# Side-chain changes in a minibinder directed at a Bacteroidota cupin

The surface that the binder covered, on a cupin protein from Bacteroidota, consisted of β-strands and their adjoining loops. Exposed valine, leucine and phenylalanine side chains lay among several lysines, giving a partly hydrophobic face with a positively charged rim. All structures and binding effects described here were predicted by computation, and none was measured.

Target sequence: MYIREAIEFNPHKPTVLVIKKTDTLKMFCVALCKNQLLKKHQAKVPSFLLVLKGSVDFLIGEERITLRELETFQIPVHVDHEVSGLFDENIILITQELD

Starting binder sequence: MDVEAVKERLREVLGGLADDFDDFLDAAEEDGDVDDEEAFRDAFENFAMIQYAIEDKQAEELYDAFEKMLRGDADEFKEEVEALQ

Backbone model:
Amino acid sequence: MYIREAIEFNPHKPTVLVIKKTDTLKMFCVALCKNQLLKKHQAKVPSFLLVLKGSVDFLIGEERITLRELETFQIPVHVDHEVSGLFDENIILITQELD
Amino acid sequence: MDVEAVKERLREVLGGLADDFDDFLDAAEEDGDVDDEEAFRDAFENFAMIQYAIEDKQAEELYDAFEKMLRGDADEFKEEVEALQ
């Protein structure tokens, strides 16, 4: 799979490209246009975020963290967080290990 | 929307799998999204994409099935959630 060609940007909402999904692993990309928002939610399993393209603002608790291209972040379980795209085109890779 | 009634309906339809929706519904209620259909649909689809690692079109289908469940026809929603396990 070539993520650059497979991923789609939708000006009206975030999109997801599934990379790999097994009983123990979920890997997927989220595509965000500028100012698009993954609304506040919590992860139930440890989640690893990598910025593949662009930049995102990551709101967690009361903190705002800007993550730039090729930056990583470990998302803690059961903590509210929200992600917004800062550039015209932004891609994050999410990896989750399941028990 | 009555979040507690929706949670109860989810448990009737999904049994233990309804637990997946508790935190989402609580957050949507806190944010005021449960009173705005477009906001709630957007929040639900975002939740579903992340929770089940599914693409946007499948999340749209899951929302449509969820809405049917709220109106009394839960068969499609139950099948889709069980298939995502």

The starting design was a helical minibinder of 85 residues. Its M49, I50 and A53 rested against target V16 and F28, its E55 lay along target V16 to V18, and other acidic side chains paired with target K13, K39 and K40. Each mutant was built on and compared with the best design available at the time, termed the parent.

## 1. A27H

The A27H mutant was predicted to bind the target more avidly than the parent. A27, in helix 2, had made no lasting contact. Histidine reached target K40, lying against it and hydrogen bonding to its backbone, and also formed a hydrogen bond to target D80. The imidazole ring can both donate and accept hydrogen bonds, which probably suited this polar loop region. A27H was carried forward.

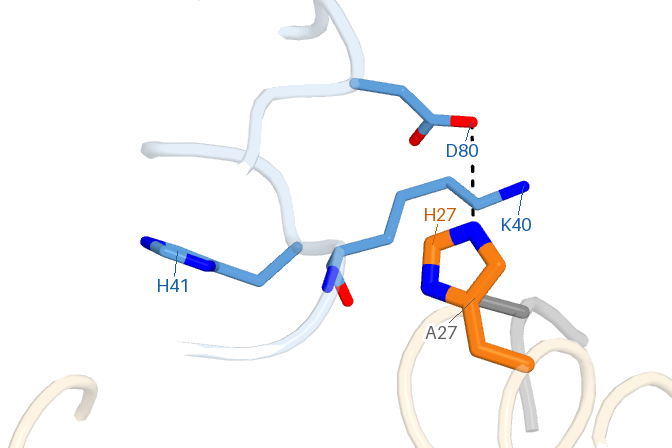
The A27H change, with the old side chain in gray, the new one in orange and target K40, H41 and D80 in blue. Only one of the repeated predictions is pictured each time, with dashes for its possible hydrogen bonds; the text follows the consensus of the predictions, so the two can differ.

## 2. A53K and E55W

With A53K and E55W, the binder likely ranked far below the parent, and no reliable bound arrangement emerged. In the parent, loop residue A53 nestled among target K21, K26 and F28, while E55 lay along target L17 and V18 and hydrogen bonded to the V18 backbone. A lysine between two target lysines may have been repelled, and tryptophan could not reproduce the carboxylate's hydrogen bonding. Either change could have been responsible, and neither was kept.

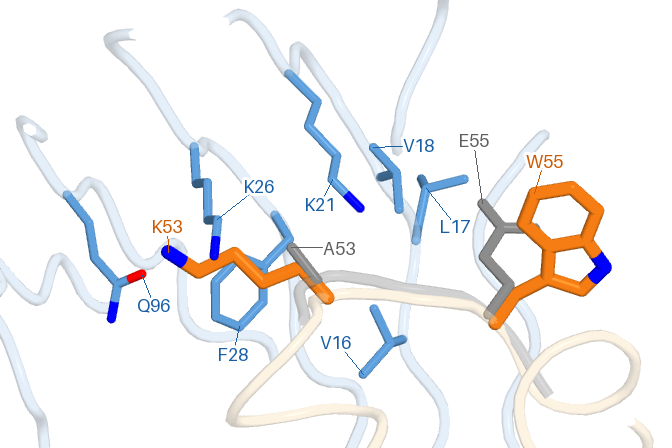
A53K and E55W laid onto the parent's pose, with target V16, L17, V18, K21, K26 and F28.

## 3. E55D

The E55D variant's predicted affinity for the target decreased. Aspartate preserved the charge but only grazed target V16 and V18, giving up both the packing along the strand and the hydrogen bond to its backbone. The extra methylene of glutamate apparently supplied the necessary reach, and E55 was retained.

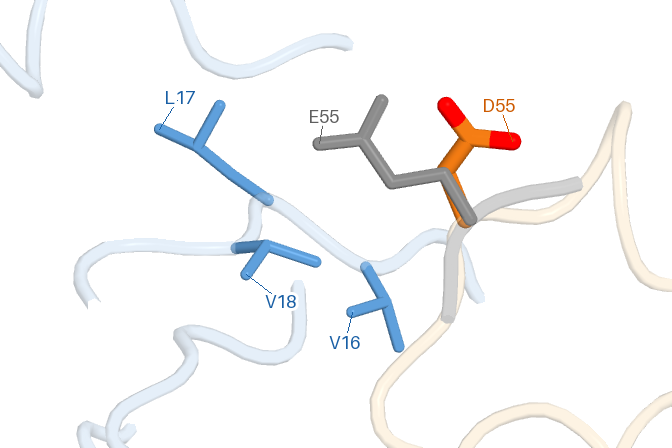
The E55D change beside target V16, L17 and V18.

## 4. K57E and L84V

The K57E/L84V mutant was expected to bind more tightly than the parent. Position 57, in helix 4, made no sustained contact as either residue, although the charge reversal may have favored approach to a lysine-rich surface. In helix 5, L84 had only brushed target K21, whereas V84 formed a backbone hydrogen bond to it.

Elsewhere, binder D23 gained a hydrogen bond to target Q42 and binder D31 a salt bridge to target K39, while A53 lost its packing against K21. The benefit could not be assigned to either change alone, and both were carried forward.

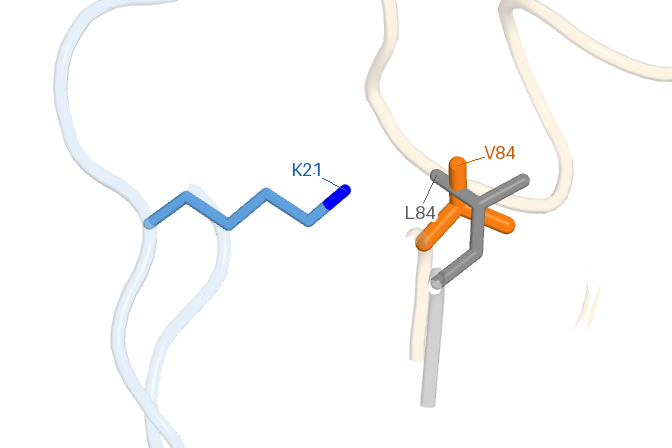
The L84V change beside target K21.

## 5. M49W and V84S

With M49W and V84S, the binder likely fell below the parent. In helix 3, M49 had rested on target V16, and tryptophan extended this contact to target K13 and P14. S84 kept the backbone hydrogen bond to target K21.

Binder N46 and I50 gained contacts with target K39 and H41, respectively, but I50 left target F28 and the salt bridge from binder D31 to K39 disappeared. The bulky indole may have displaced the helix, although a contribution from V84S was not excluded. The parent was retained.

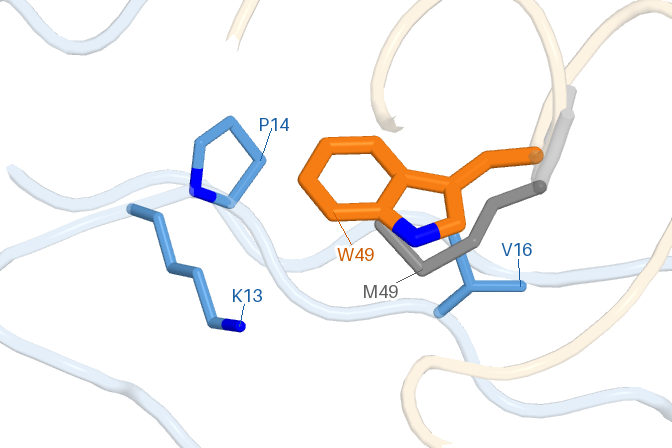
The M49W change beside target K13, P14 and V16.

## 6. D20M

The D20M variant's computed affinity dropped sharply. D20, in helix 2, had only skirted target K44, and methionine found no stable partner. Binder D23 exchanged its hydrogen bond to target Q42 for a salt bridge to K44, and binder I50 and Q51 gained contacts with target H41 and Q42. H27, however, lost its hold on target K40. A hydrophobic residue at this polar edge may have favored a poorer seating of the helix, and the change was discarded.

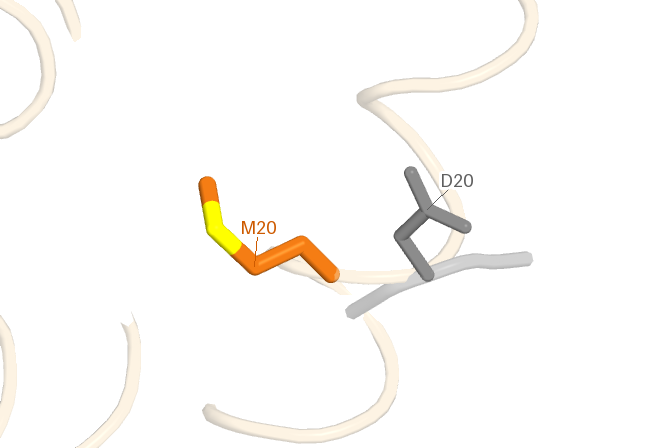
The D20M change, with the old binder laid onto the new pose and no target residue close enough to be drawn.

## 7. D19Y

The D19Y mutant was predicted to bind about as well as the parent. D19, also in helix 2, had made a backbone hydrogen bond to target K44, whereas tyrosine made no persistent contact. That peripheral bond therefore seemed to contribute little. The parent remained unchanged.

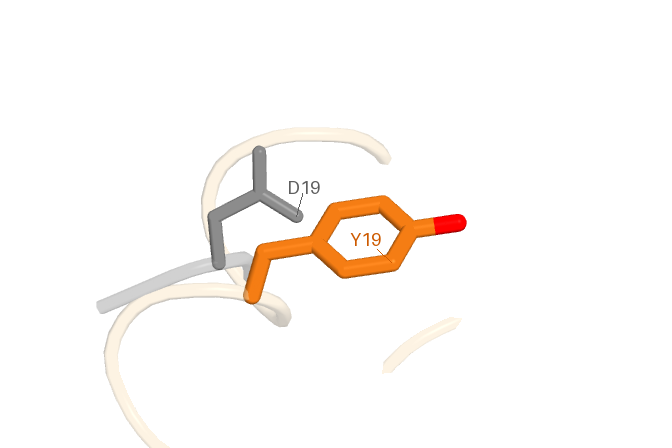
The D19Y change, with no target residue close enough to be drawn.

## 8. D33Q and A53V

With D33Q and A53V, the binder likely ranked below the parent. Loop residue D33 had formed a salt bridge with target K39, which neutral glutamine scarcely reached, and the bridge from neighboring D31 also vanished. Valine kept alanine's contacts with target K26 and F28, added packing against V18 and K21, and made a backbone hydrogen bond to K21, but binder I50 lost F28. Weaker charge pairing, crowding at position 53 or both could have accounted for the decline. Neither change was kept.

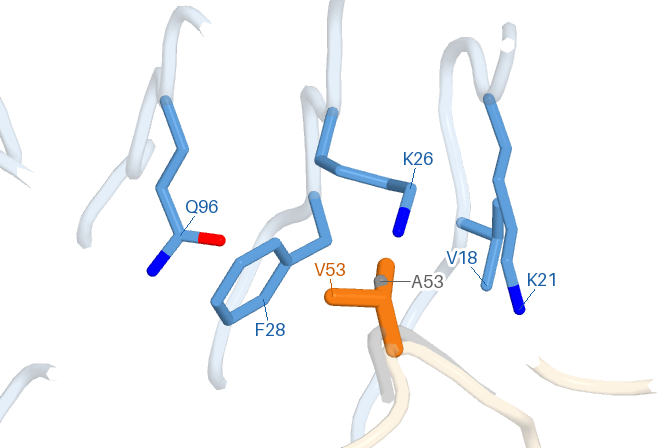
The A53V change among target V18, K21, K26 and F28.

## 9. M49V

The M49V variant's predicted affinity decreased greatly. Valine still touched target V16, but binder I50 lost target F28, E55 lost target L17, and D31 lost target K39. New bonds from binder D20 to target K44 and from binder Q51 to target K26 did not compensate. Valine is short, β-branched and less suited to a helix than methionine, so it may have altered how helix 3 sat on the strands. M49 was retained.

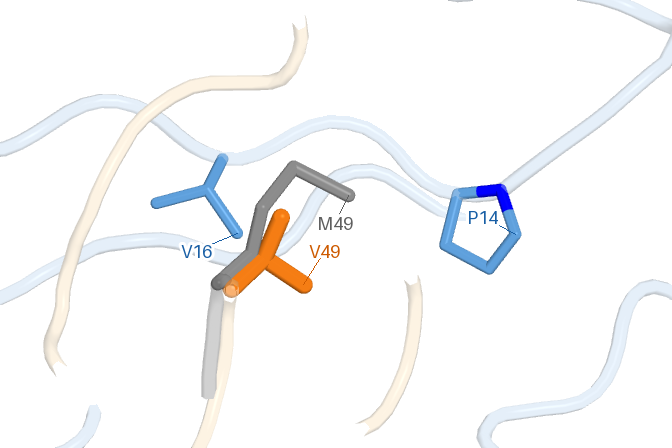
The M49V change beside target P14 and V16.

## 10. N46Q

The N46Q mutant was expected to bind more avidly than the parent. N46, in helix 3, had made only glancing contact with target P14. Glutamine instead settled against target L38, and binder H27 gained contact with target H41. The added methylene probably let the side chain reach the leucine while remaining polar at its tip. N46Q was carried forward.

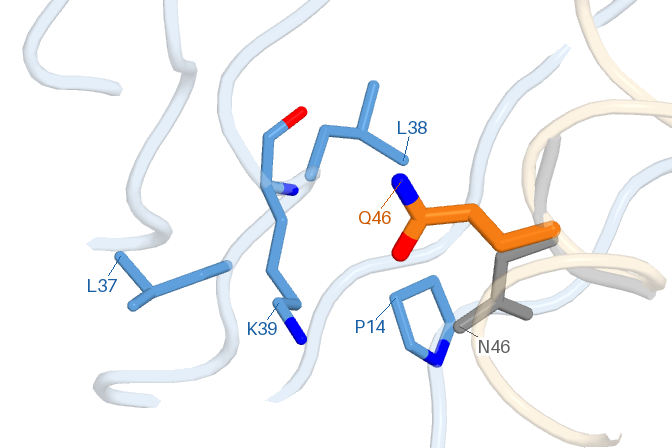
The N46Q change beside target P14, L37, L38 and K39.

## 11. I50V and Y52R

With I50V and Y52R, both in helix 3, the binder likely ranked below the parent. V50 kept isoleucine's contact with target F28 and also met target L38. R52 preserved the backbone hydrogen bond to target K21 but brought a positive charge close to target K44. Binder Q46 gained packing and a hydrogen bond at target K39, while D31 lost its salt bridge there. Repulsion from K44 was a plausible cause, although the smaller residue at position 50 may also have mattered. Both changes were discarded.

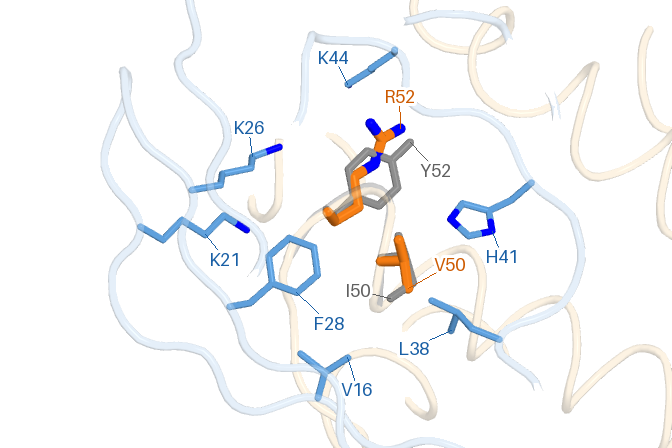
I50V and Y52R among target K21, K26, F28, L38 and K44.

## 12. Q85Y

The Q85Y variant's modelled affinity was essentially maintained. The C-terminal Q85 had lightly touched target K21 and K26, and tyrosine merely brushed K26. Binder H27 lost its contact with target H41 at no evident cost. The terminus appeared too loosely engaged to exploit an aromatic ring, and the parent was kept.

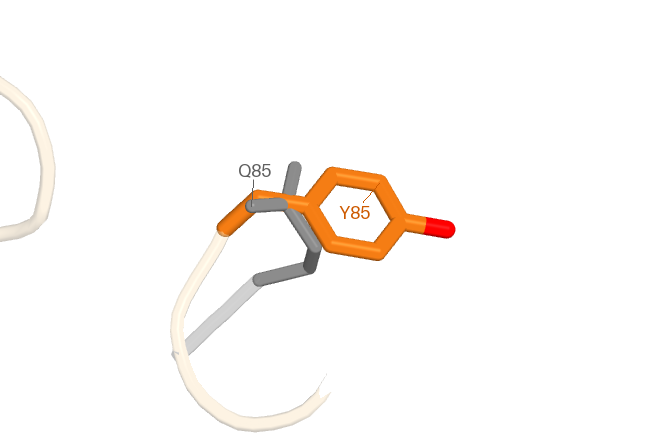
The Q85Y change, with no target residue close enough to be drawn.

## 13. D20Q

The D20Q mutant was predicted to bind much as the parent did. Like aspartate, glutamine lay at the fringe of target K44. Taken with D20M, this suggested that position 20 needed polarity more than a negative charge. The change was not adopted.

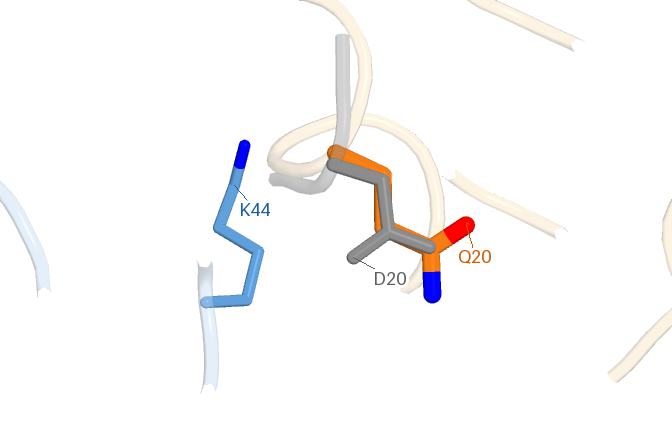
The D20Q change beside target K44.

## 14. Q51R and A53I

With Q51R and A53I, the binder likely fell below the parent. Q51, in helix 3, had only grazed target K26 and K44, whereas arginine pressed against K44, bringing like charges together. I53 made the same expanded contacts as V53 had, and binder I50 again lost target F28. Packing of binder D23 against target Q42 and of binder H27 against target H41 was also lost. Repulsion and crowding were both plausible but could not be separated, and the parent was retained.

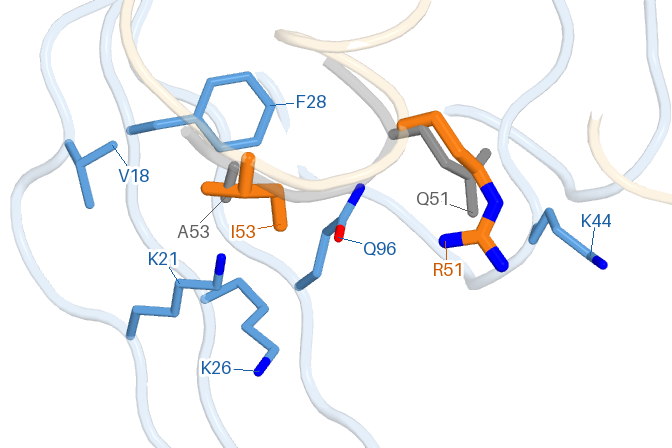
Q51R and A53I among target V18, K21, K26, F28 and K44.

## 15. M49Q and Y52F

The M49Q/Y52F variant's predicted affinity was about the same as the parent's. Q49 still lay against target V16, F52 kept the backbone hydrogen bond to target K21, and binder Q46 gained hydrogen bonds to the backbone of target L37 and K39. Unless the two changes offset each other, the tyrosine hydroxyl was dispensable and glutamine could replace methionine, whose length and flexibility it shares. Neither was carried forward.

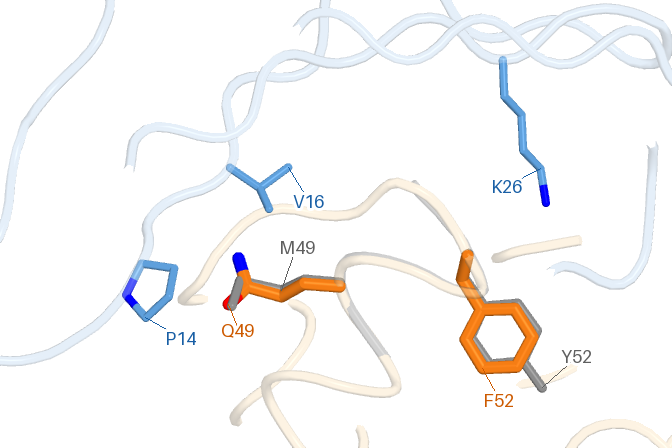
M49Q and Y52F beside target P14, V16 and K26.

## 16. I50V and Y52E

The I50V/Y52E mutant was expected to bind far less avidly than the parent, and it could not be placed on the target with confidence. In the parent, I50 rested on target F28 and Y52 made a backbone hydrogen bond to target K21. Because I50V had also accompanied Y52R, the comparison suggested that glutamate was even less suitable than arginine, despite the nearby lysines. The contacts did not explain this, though loss of the aromatic ring may have harmed both mutants. The parent was retained.

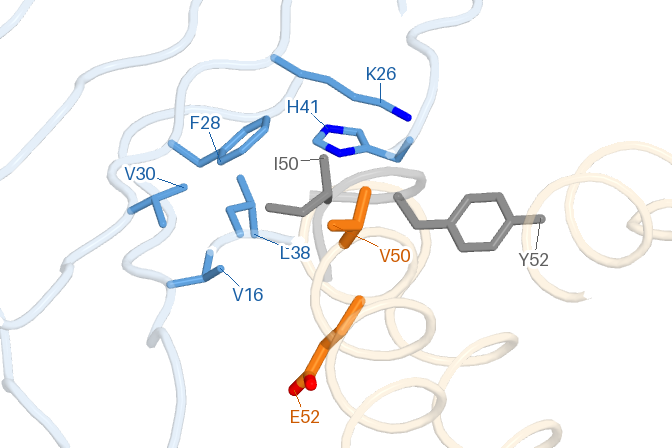
I50V and Y52E with target V16, K26, F28, V30, L38 and H41.

## The final design and the preferences of the target

The best design combined A27H, N46Q, K57E and L84V. It was predicted to bind far better than the starting design, with a confidently modelled interface.

Final binder sequence: MDVEAVKERLREVLGGLADDFDDFLDHAEEDGDVDDEEAFRDAFEQFAMIQYAIEDEQAEELYDAFEKMLRGDADEFKEEVEAVQ

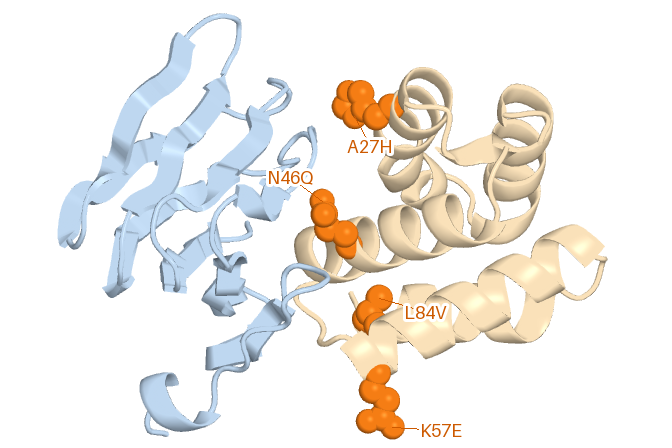
The final complex, with the target in pale blue, the binder in pale orange and the side chains that differ from the start as orange spheres.

On the target's strands, the predictions favored a close fit over added bulk. This meant a long, flexible side chain at binder position 49 over target V16, isoleucine at 50 and alanine at 53 against F28, glutamine at 46 against L38, and glutamate at 55 to reach the V18 backbone. Binder residues 52 and 84 held target K21 through backbone hydrogen bonds, and an aromatic residue appeared preferable at 52.

Along the target's loops, the predictions favored polar and acidic partners: binder H27 against target K40, H41 and D80, D23 against Q42 and K44, E30 against K40, and D31 and D33 against K39. Positions 19 and 85 tolerated tyrosine without gain.

The predictions disfavored valine at 49, aspartate at 55 and methionine at 20. Paired changes also cautioned, less directly, against tryptophan at 49 or 55, larger residues at 53, charged residues at 52, loss of the acid at 33, and positive charges near the target's lysines. New contacts did not improve predicted binding in any mutant that gave up the packing of binder I50 against target F28 or the salt bridge from binder D31 to target K39.